# Nanobody recognition of DivIVA

The target was cell division protein DivIVA from unclassified Candidatus Rokubacteria.

Target sequence: MADRYFNPADVEALIPELTAVMERIRDARRDVMAVEERMKTEQQRITMAGGAAFDRDAWRADQERRERLIERMRTGLEAITRLGGVTKDLDLGLVDFPHMREGREVNLCWKFGEKAIGYWHGLDEGYAGRKPL

Starting nanobody: EVQLVESGGGLVQPGGSLTLSCAASGSLLRFNAIAWYRQAPGKKRELVAGIINIINTKYMDSVKGRFTISRDNAKNSVYLQMNSLRAEDTAVYYCAASRSGSTFSVSSPDYWGQGTLVTVSS

In silico complex, binder last:
């Protein structure tokens, strides 16, 4: 059983904050991937050059940026948890909230970009199985 | 393309401990879920433990309190600390990753390692 259950209005009140936090998480994730691609490309270049052109300071700066961005993601995900949400998917930006529907535990399903809470699904279902309220 | 390589398996006595490692050739942050599965001879492959969206862990009931999953994002690696090992924990252990909205109860992982054998025997 969940520690707290949400009605659609409860989650709708959170949508502005959910949107801002999820945007920051998704932006940080995109930025981590860009840093990692840059580091991968640089490593391939250095390997082909026999190590002679290695820029140690630039590499360290990339590592430090990567770690800061990962920490930003973690902080955002923890913020969603403190709001009562369970983040399910960062590509779609999915967050579920525990809900009681006709005596049954289900999830209210929010996708990044949605301005209202319009869907639910069973605990063993995901985005593809969500149903209108 | 991400490749997953497991290591750390071996022979251990009941009550013993092992740490399994899973090294990825690319970023694990592109995946929504990363997990350890196991398959004993003649049995179906089963979820042991997973991490969803960096912070959410899940364990099968029989390993709760004995196994701990963790990840090191700087090393693109995932670990399974196995304590208080039992004979029924004997299996090939696989590291696995899921890209999209997959969860352990909804769909199979997209990527699998080749496995590492754990044998728990007197």
């Amino acid at each position: 059983m969940a520690d707290r259950y949400f009605n659609p209005a409860d989650v709708e009140a959170l949508i502005p904050e959910l949107t801002a936090v999820m945007e920051r998480i998704r932006d940080a994730r995109r930025d981590v991937m860009a840093v990692e691609e840059r580091m991968k490309t640089e490593q391939q270049r250095i390997t082909m050059a026999g190590g002679a052109a290695f820029d140690r300071d630039a590499w360290r700066a990339d590592q430090e940026r990567r770690e800061r961005l990962i920490e930003r993601m973690r902080t955002g995900l923890e913020a969603i948890t403190r709001l009562g949400g369970v983040t399910k998917d960062l590509d779609l930006g999915l967050v579920d909230f525990p809900h009681m529907r006709e005596g049954r535990e289900v999830n209210l399903c929010w996708k990044f970009g949605e301005k209202a809470i319009g869907y639910w699904h069973g605990l063993d279902e995901g985005y593809a199985g969500r149903k209108p309220l | 393309e991400v490749q997953l390589v497991e290591s750390g398996g071996g022979l251990v006595q009941p009550g013993g401990s092992l740490t399994l490692s899973c090294a990825a050739s690319g970023s694990l942050l592109r995946f929504n879920a990363i997990a350890w599965y196991r398959q004993a001879p003649g049995k179906k492959r089963e979820l042991v433990a997973g991490i969803i969206n960096i912070i959410n862990t899940k364990y099968m009931d029989s390993v709760k309190g004995r196994f701990t999953i963790s990840r090191d994002n700087a090393k693109n690696s995932v670990y399974l600390q196995m304590n208080s090992l039992r004979a029924e924990d004997t299996a090939v252990y696989y590291c696995a990753a899921s890209r999209s909205g997959s969860t352990f109860s909804v769909s199979s992982p997209d990527y699998w390692g080749q496995g590492t054998l754990v044998t728990v025997s007197s």

All structures were computer models, and the effects on binding were predicted from them rather than measured.

1. The first candidate carried N53R in the binder's CDR2, where asparagine hydrogen-bonded to the backbone of target T87. Relative to the starting design, which served as the template, the predicted effect was strongly negative. No reliable pose emerged, possibly because arginine was too long to fit against the target strand.

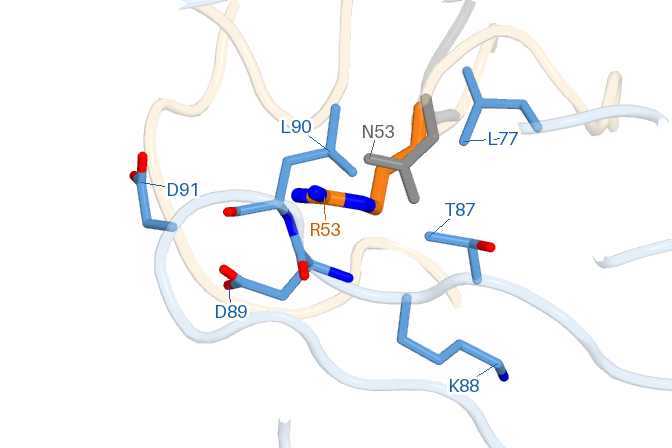
N53R laid onto the template's pose, with the old side chain gray, the new one orange, and target residues, including T87, K88 and L90, blue. Dashes in these pictures mark polar contacts in a single prediction; the text goes by what most predictions agree on, which may be fewer bonds.

2. I54L altered a CDR2 residue resting on M73 and L77 of a target helix. The predicted effect was positive, and this candidate became the template. Leucine met the same partners, so any advantage may have come from how its differently branched chain fitted them.

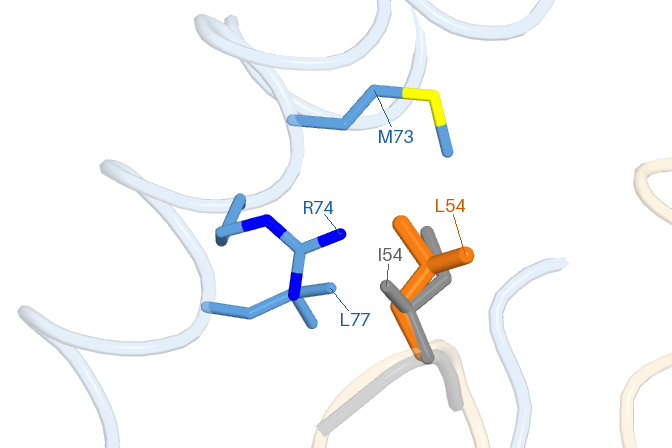
I54L beside target M73, R74 and L77.

3. P109L replaced a CDR3 proline that had no persistent contact with the target. A large negative effect was predicted. Leucine made none either, but binder R30 and N32 lost hydrogen bonds to target R29 and L90 respectively, while N32 gained one to target D89. Proline's rigidity may have supported the interface indirectly.

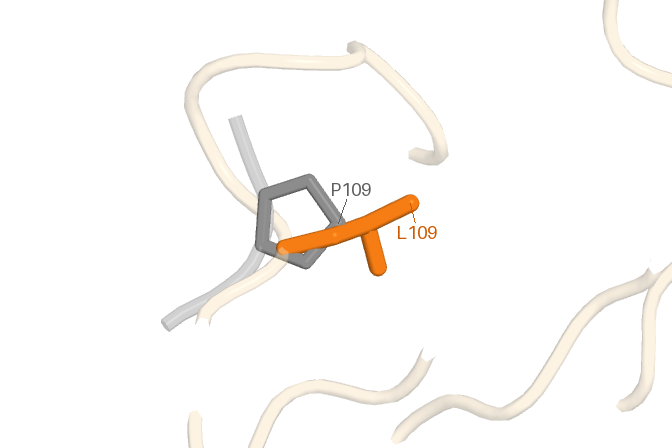
P109L, with no target residue near enough to draw.

4. N53A was paired with F104Y. Binder N53 lay against target L77 and L90 and bonded to the backbone of T87 and K88; F104, in CDR3, had no regular partner. The predicted effect was positive, and both replacements entered the template. Alanine nestled against target T87 and L90, tyrosine reached target K88 and G126, and binder S100 gained a hydrogen bond to target D89. This comparison alone could not apportion the benefit.

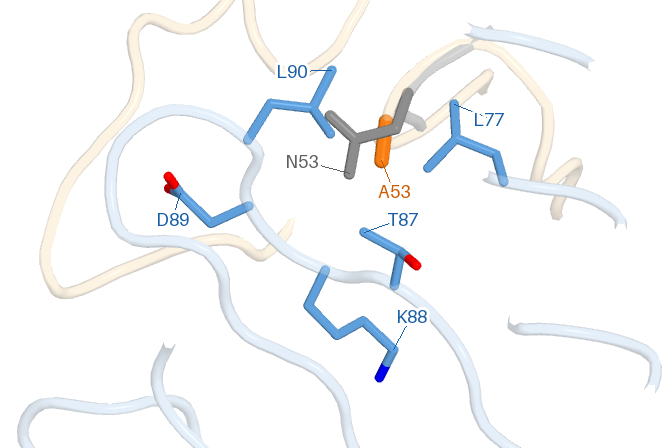
N53A among target L77, T87, K88 and L90.

5. G101R and Y104D came together in CDR3, where the glycine backbone bonded to target D89 and the tyrosine touched target K88 and G126. The predicted effect was neutral, and the template was kept. Arginine only grazed target D89 and L92, and aspartate found no lasting partner. Either the old contacts were dispensable or the replacements offset each other.

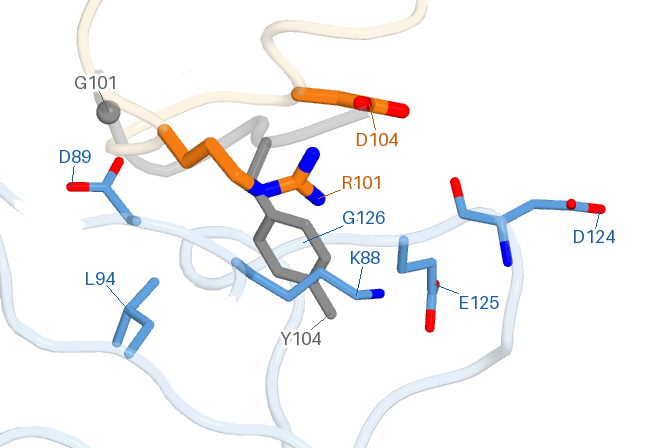
G101R and Y104D near target K88, D89 and G126, with the old binder laid onto the new pose.

6. L54M exchanged the leucine lying on target M73 and L77. Essentially no change was predicted, so leucine stayed. Methionine additionally reached target I70 and R74, and binder L29 met target V32, but binder R30 lost its backbone bond to target R29. Wider coverage of the helix apparently brought no net reward.

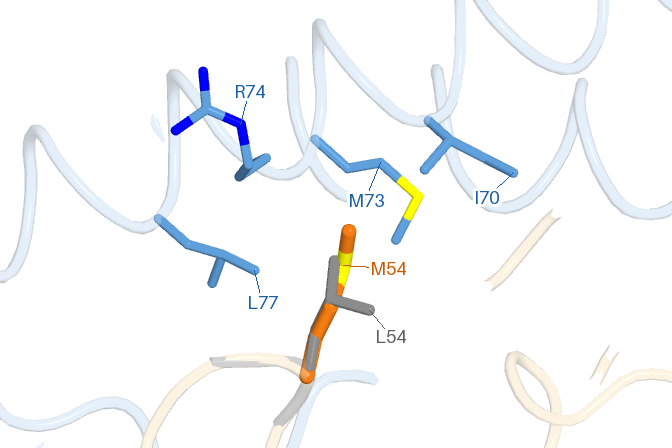
L54M with target I70, M73, R74 and L77.

7. This candidate combined L29D in CDR1 with I52P in CDR2. Binder L29 touched target I70 and bonded through its backbone to target R29, while binder I52 leaned on target K88. The predicted effect was sharply negative, and the complex could not be modelled with confidence. A charge on a nonpolar patch, a backbone distorted by proline, or both could have been responsible.

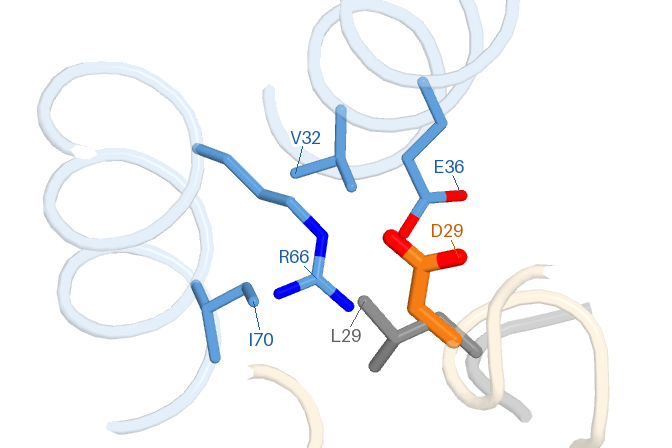
L29D laid onto the template's pose near target V32, E36, R66 and I70.

8. I55Q placed an amide where the CDR2 isoleucine contacted target R74, L77 and E78. Its predicted effect was negative. Glutamine retained only L77, and neighbouring binder L54 shifted from target M73 to L90. A polar group was probably a poorer match for the hydrocarbon portions of these helix side chains.

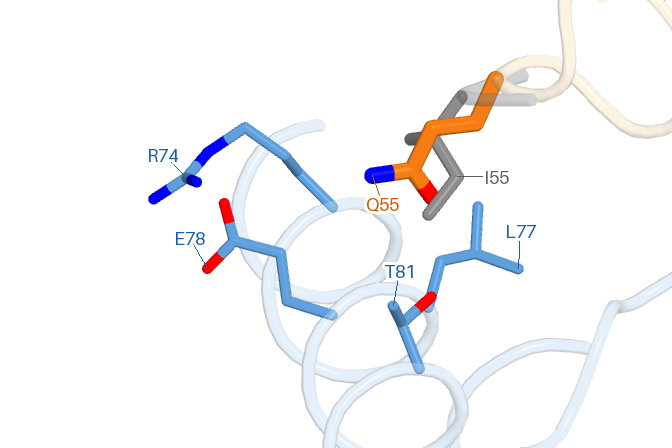
I55Q facing target R74, L77, E78 and T81.

9. N32Y in CDR1 accompanied S102W in CDR3. The asparagine sat against target D89 and bonded to the backbone of L90; the serine shared a main-chain hydrogen bond with target Y127. The pair had a strongly negative predicted effect and yielded no dependable pose. Either aromatic ring might have crowded the target's loops.

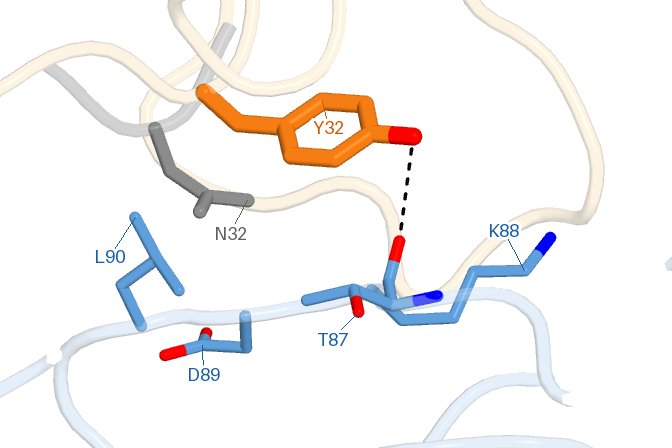
N32Y near target T87, K88, D89 and L90.

10. N32I changed only the asparagine that engaged target D89 and L90. The predicted effect was again strongly negative. Isoleucine lay against target K88 and D89, but its side chain could not hydrogen-bond to L90, and binder R30 lost its bond to target R29. New contacts elsewhere, including a bond from binder S100 to the backbone of target D91, did not compensate, suggesting that this position needed a polar group.

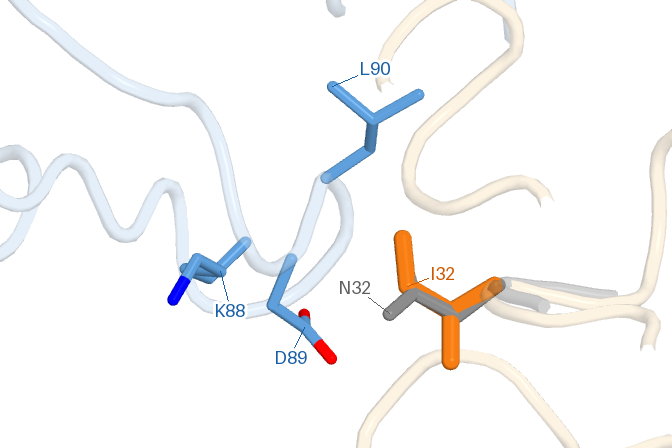
N32I beside target K88, D89 and L90.

11. A53N restored the original asparagine where alanine touched target T87 and L90, leaving binder Y104 in place. The predicted effect was large and negative, showing that alanine mattered in its own right. Asparagine recovered its bonds to the backbone of target T87 and K88, but these perhaps failed to repay the cost of burying a larger, polar group. A preference for small size also fitted the arginine result.

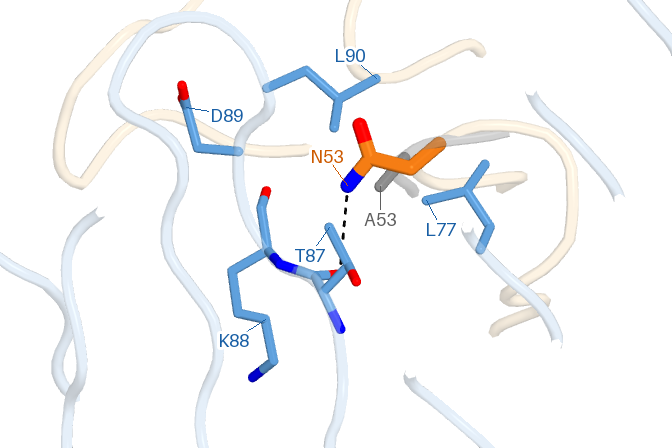
A53N among target L77, T87, K88 and L90.

12. N56S shortened a CDR2 side chain that hydrogen-bonded to the backbone of target T87. A strongly negative effect was predicted. Serine merely brushed target V86 and T87, presumably lacking the reach to preserve the bond.

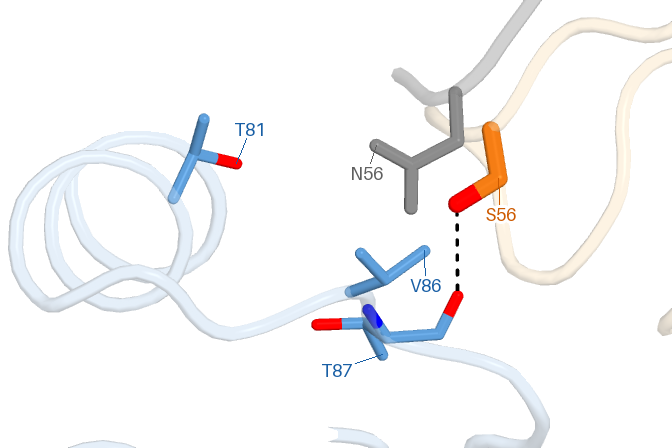
N56S near target T81, V86 and T87.

13. L54I returned isoleucine to the site against target M73 and L77. The predicted effect was negligible, and the template kept leucine. Isoleucine now touched target L77 and L90. Leucine's earlier advantage thus seemed to depend on the surrounding binder residues, which had since changed.

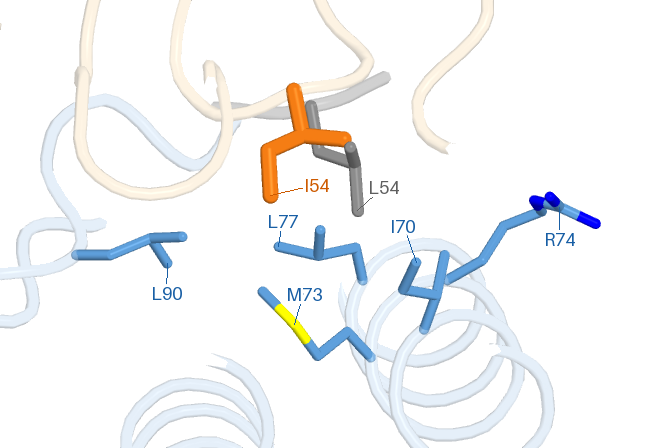
L54I with target M73, L77 and L90.

14. N56Y put an aromatic ring in place of the asparagine bonded to target T87. Here the predicted effect was negative. Tyrosine kept that backbone bond, added a bond to target T81 and rested on V86 and T87, so its contacts did not explain the decline.

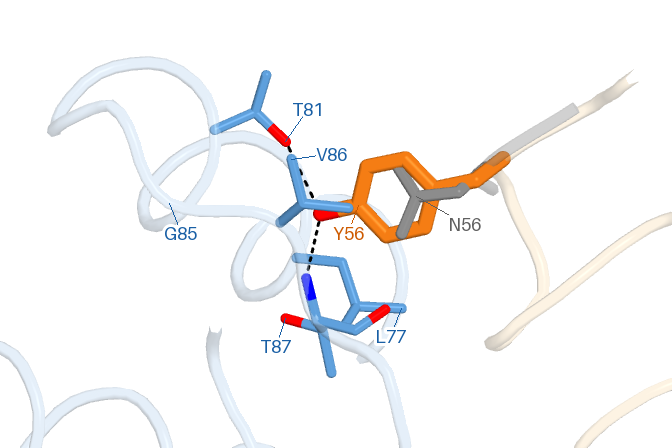
N56Y beside target T81, V86 and T87.

15. I55K introduced a charge where isoleucine met target R74, L77 and E78. The predicted effect proved strongly negative. Lysine lay along target L77, E78 and T81 without forming a salt bridge. As with glutamine, partly burying a polar group was a likely cost, perhaps compounded by repulsion from target R74.

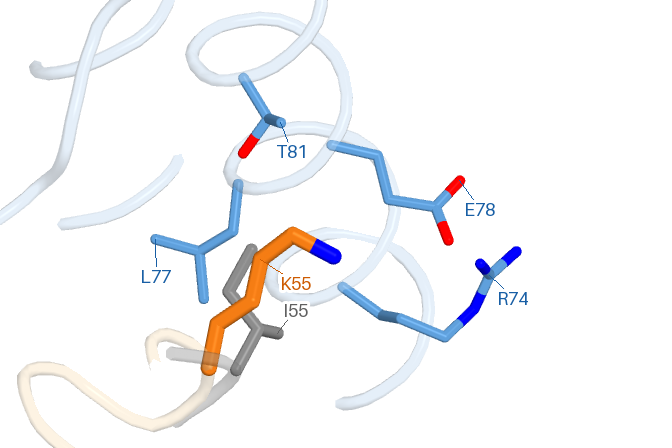
I55K facing target R74, L77, E78 and T81.

16. S102D replaced the CDR3 serine whose main chain bonded to that of target Y127. A positive effect was predicted, and aspartate joined the template. It settled against target G126 and Y127 and still bonded to the Y127 backbone, while binder L29 gained contact with target V32. A closer fit to the loop was a plausible reason. The bond from binder S100 to target D89 disappeared, as it had in several poorer candidates, so its loss alone was unlikely to explain their results.

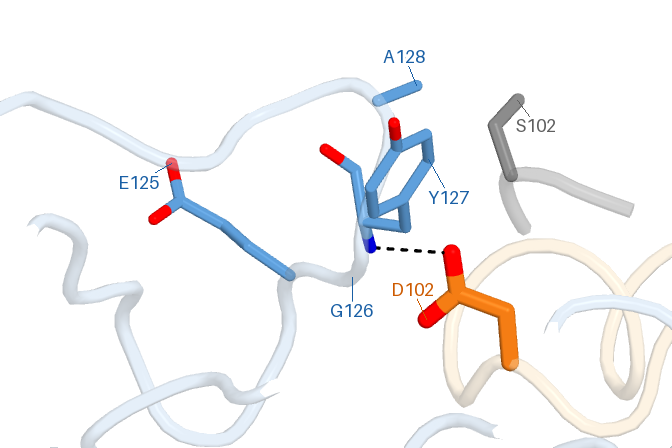
S102D near target E125, G126, Y127 and A128, with the old binder laid onto the new pose.

17. L29W was combined with D102I. The leucine touched target V32 and I70 and made a backbone bond to target R29; the aspartate engaged target G126 and Y127. Their joint predicted effect was strongly negative. Tryptophan added contacts with target M33 and M73 and a hydrogen bond to E36, whereas isoleucine scarcely reached the target loop. The lost loop bond, the bulk of tryptophan, or both may have been at fault.

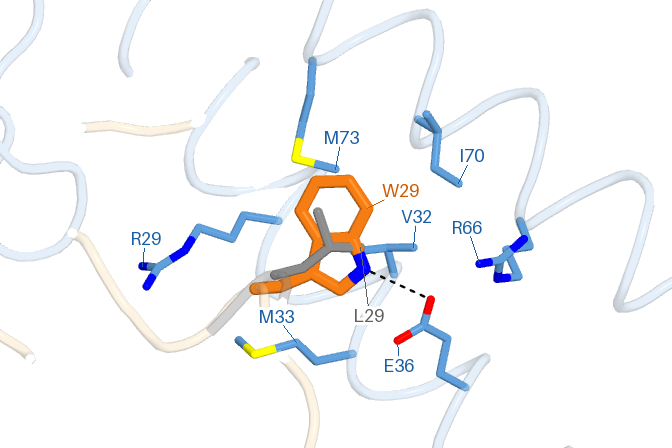
L29W among target V32, M33, E36, I70 and M73.

Candidate 16 was the best overall. It carried N53A, I54L, S102D and F104Y, whose combined predicted effect relative to the start was strongly positive.

Final sequence: EVQLVESGGGLVQPGGSLTLSCAASGSLLRFNAIAWYRQAPGKKRELVAGIIALINTKYMDSVKGRFTISRDNAKNSVYLQMNSLRAEDTAVYYCAASRSGDTYSVSSPDYWGQGTLVTVSS

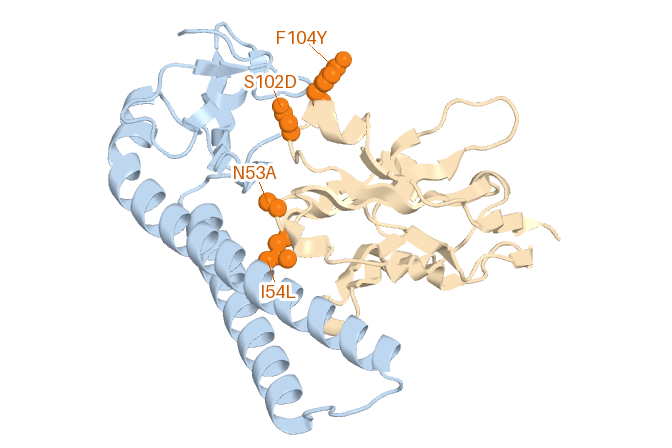
The final complex, with the target pale blue, the binder pale orange and the side chains that differ from the start as orange spheres.

The predictions favored a binder that offered nonpolar side chains to the target's helix and hydrogen bonds to its exposed backbone. In CDR2, this meant a small alanine at 53, a hydrophobic residue at 54 against target L77, isoleucine at 55, and asparagine at 56 to reach the backbone of target T87. Position 54 was tolerant, with leucine, methionine and isoleucine comparable in the later template. In CDR1, asparagine was preferred at 32 beside target D89 and L90, while binder L29 and R30 held target R29 through their backbones. In CDR3, the predictions favored aspartate at 102 against target G126 and Y127, and proline at 109 despite its lack of contact; the contribution of Y104 remained unresolved. They disfavored larger polar residues at 53, polar or charged residues at 55, a nonpolar residue at 32, and either a shorter or a bulkier side chain at 56. Additional contacts alone did not reliably improve predicted binding.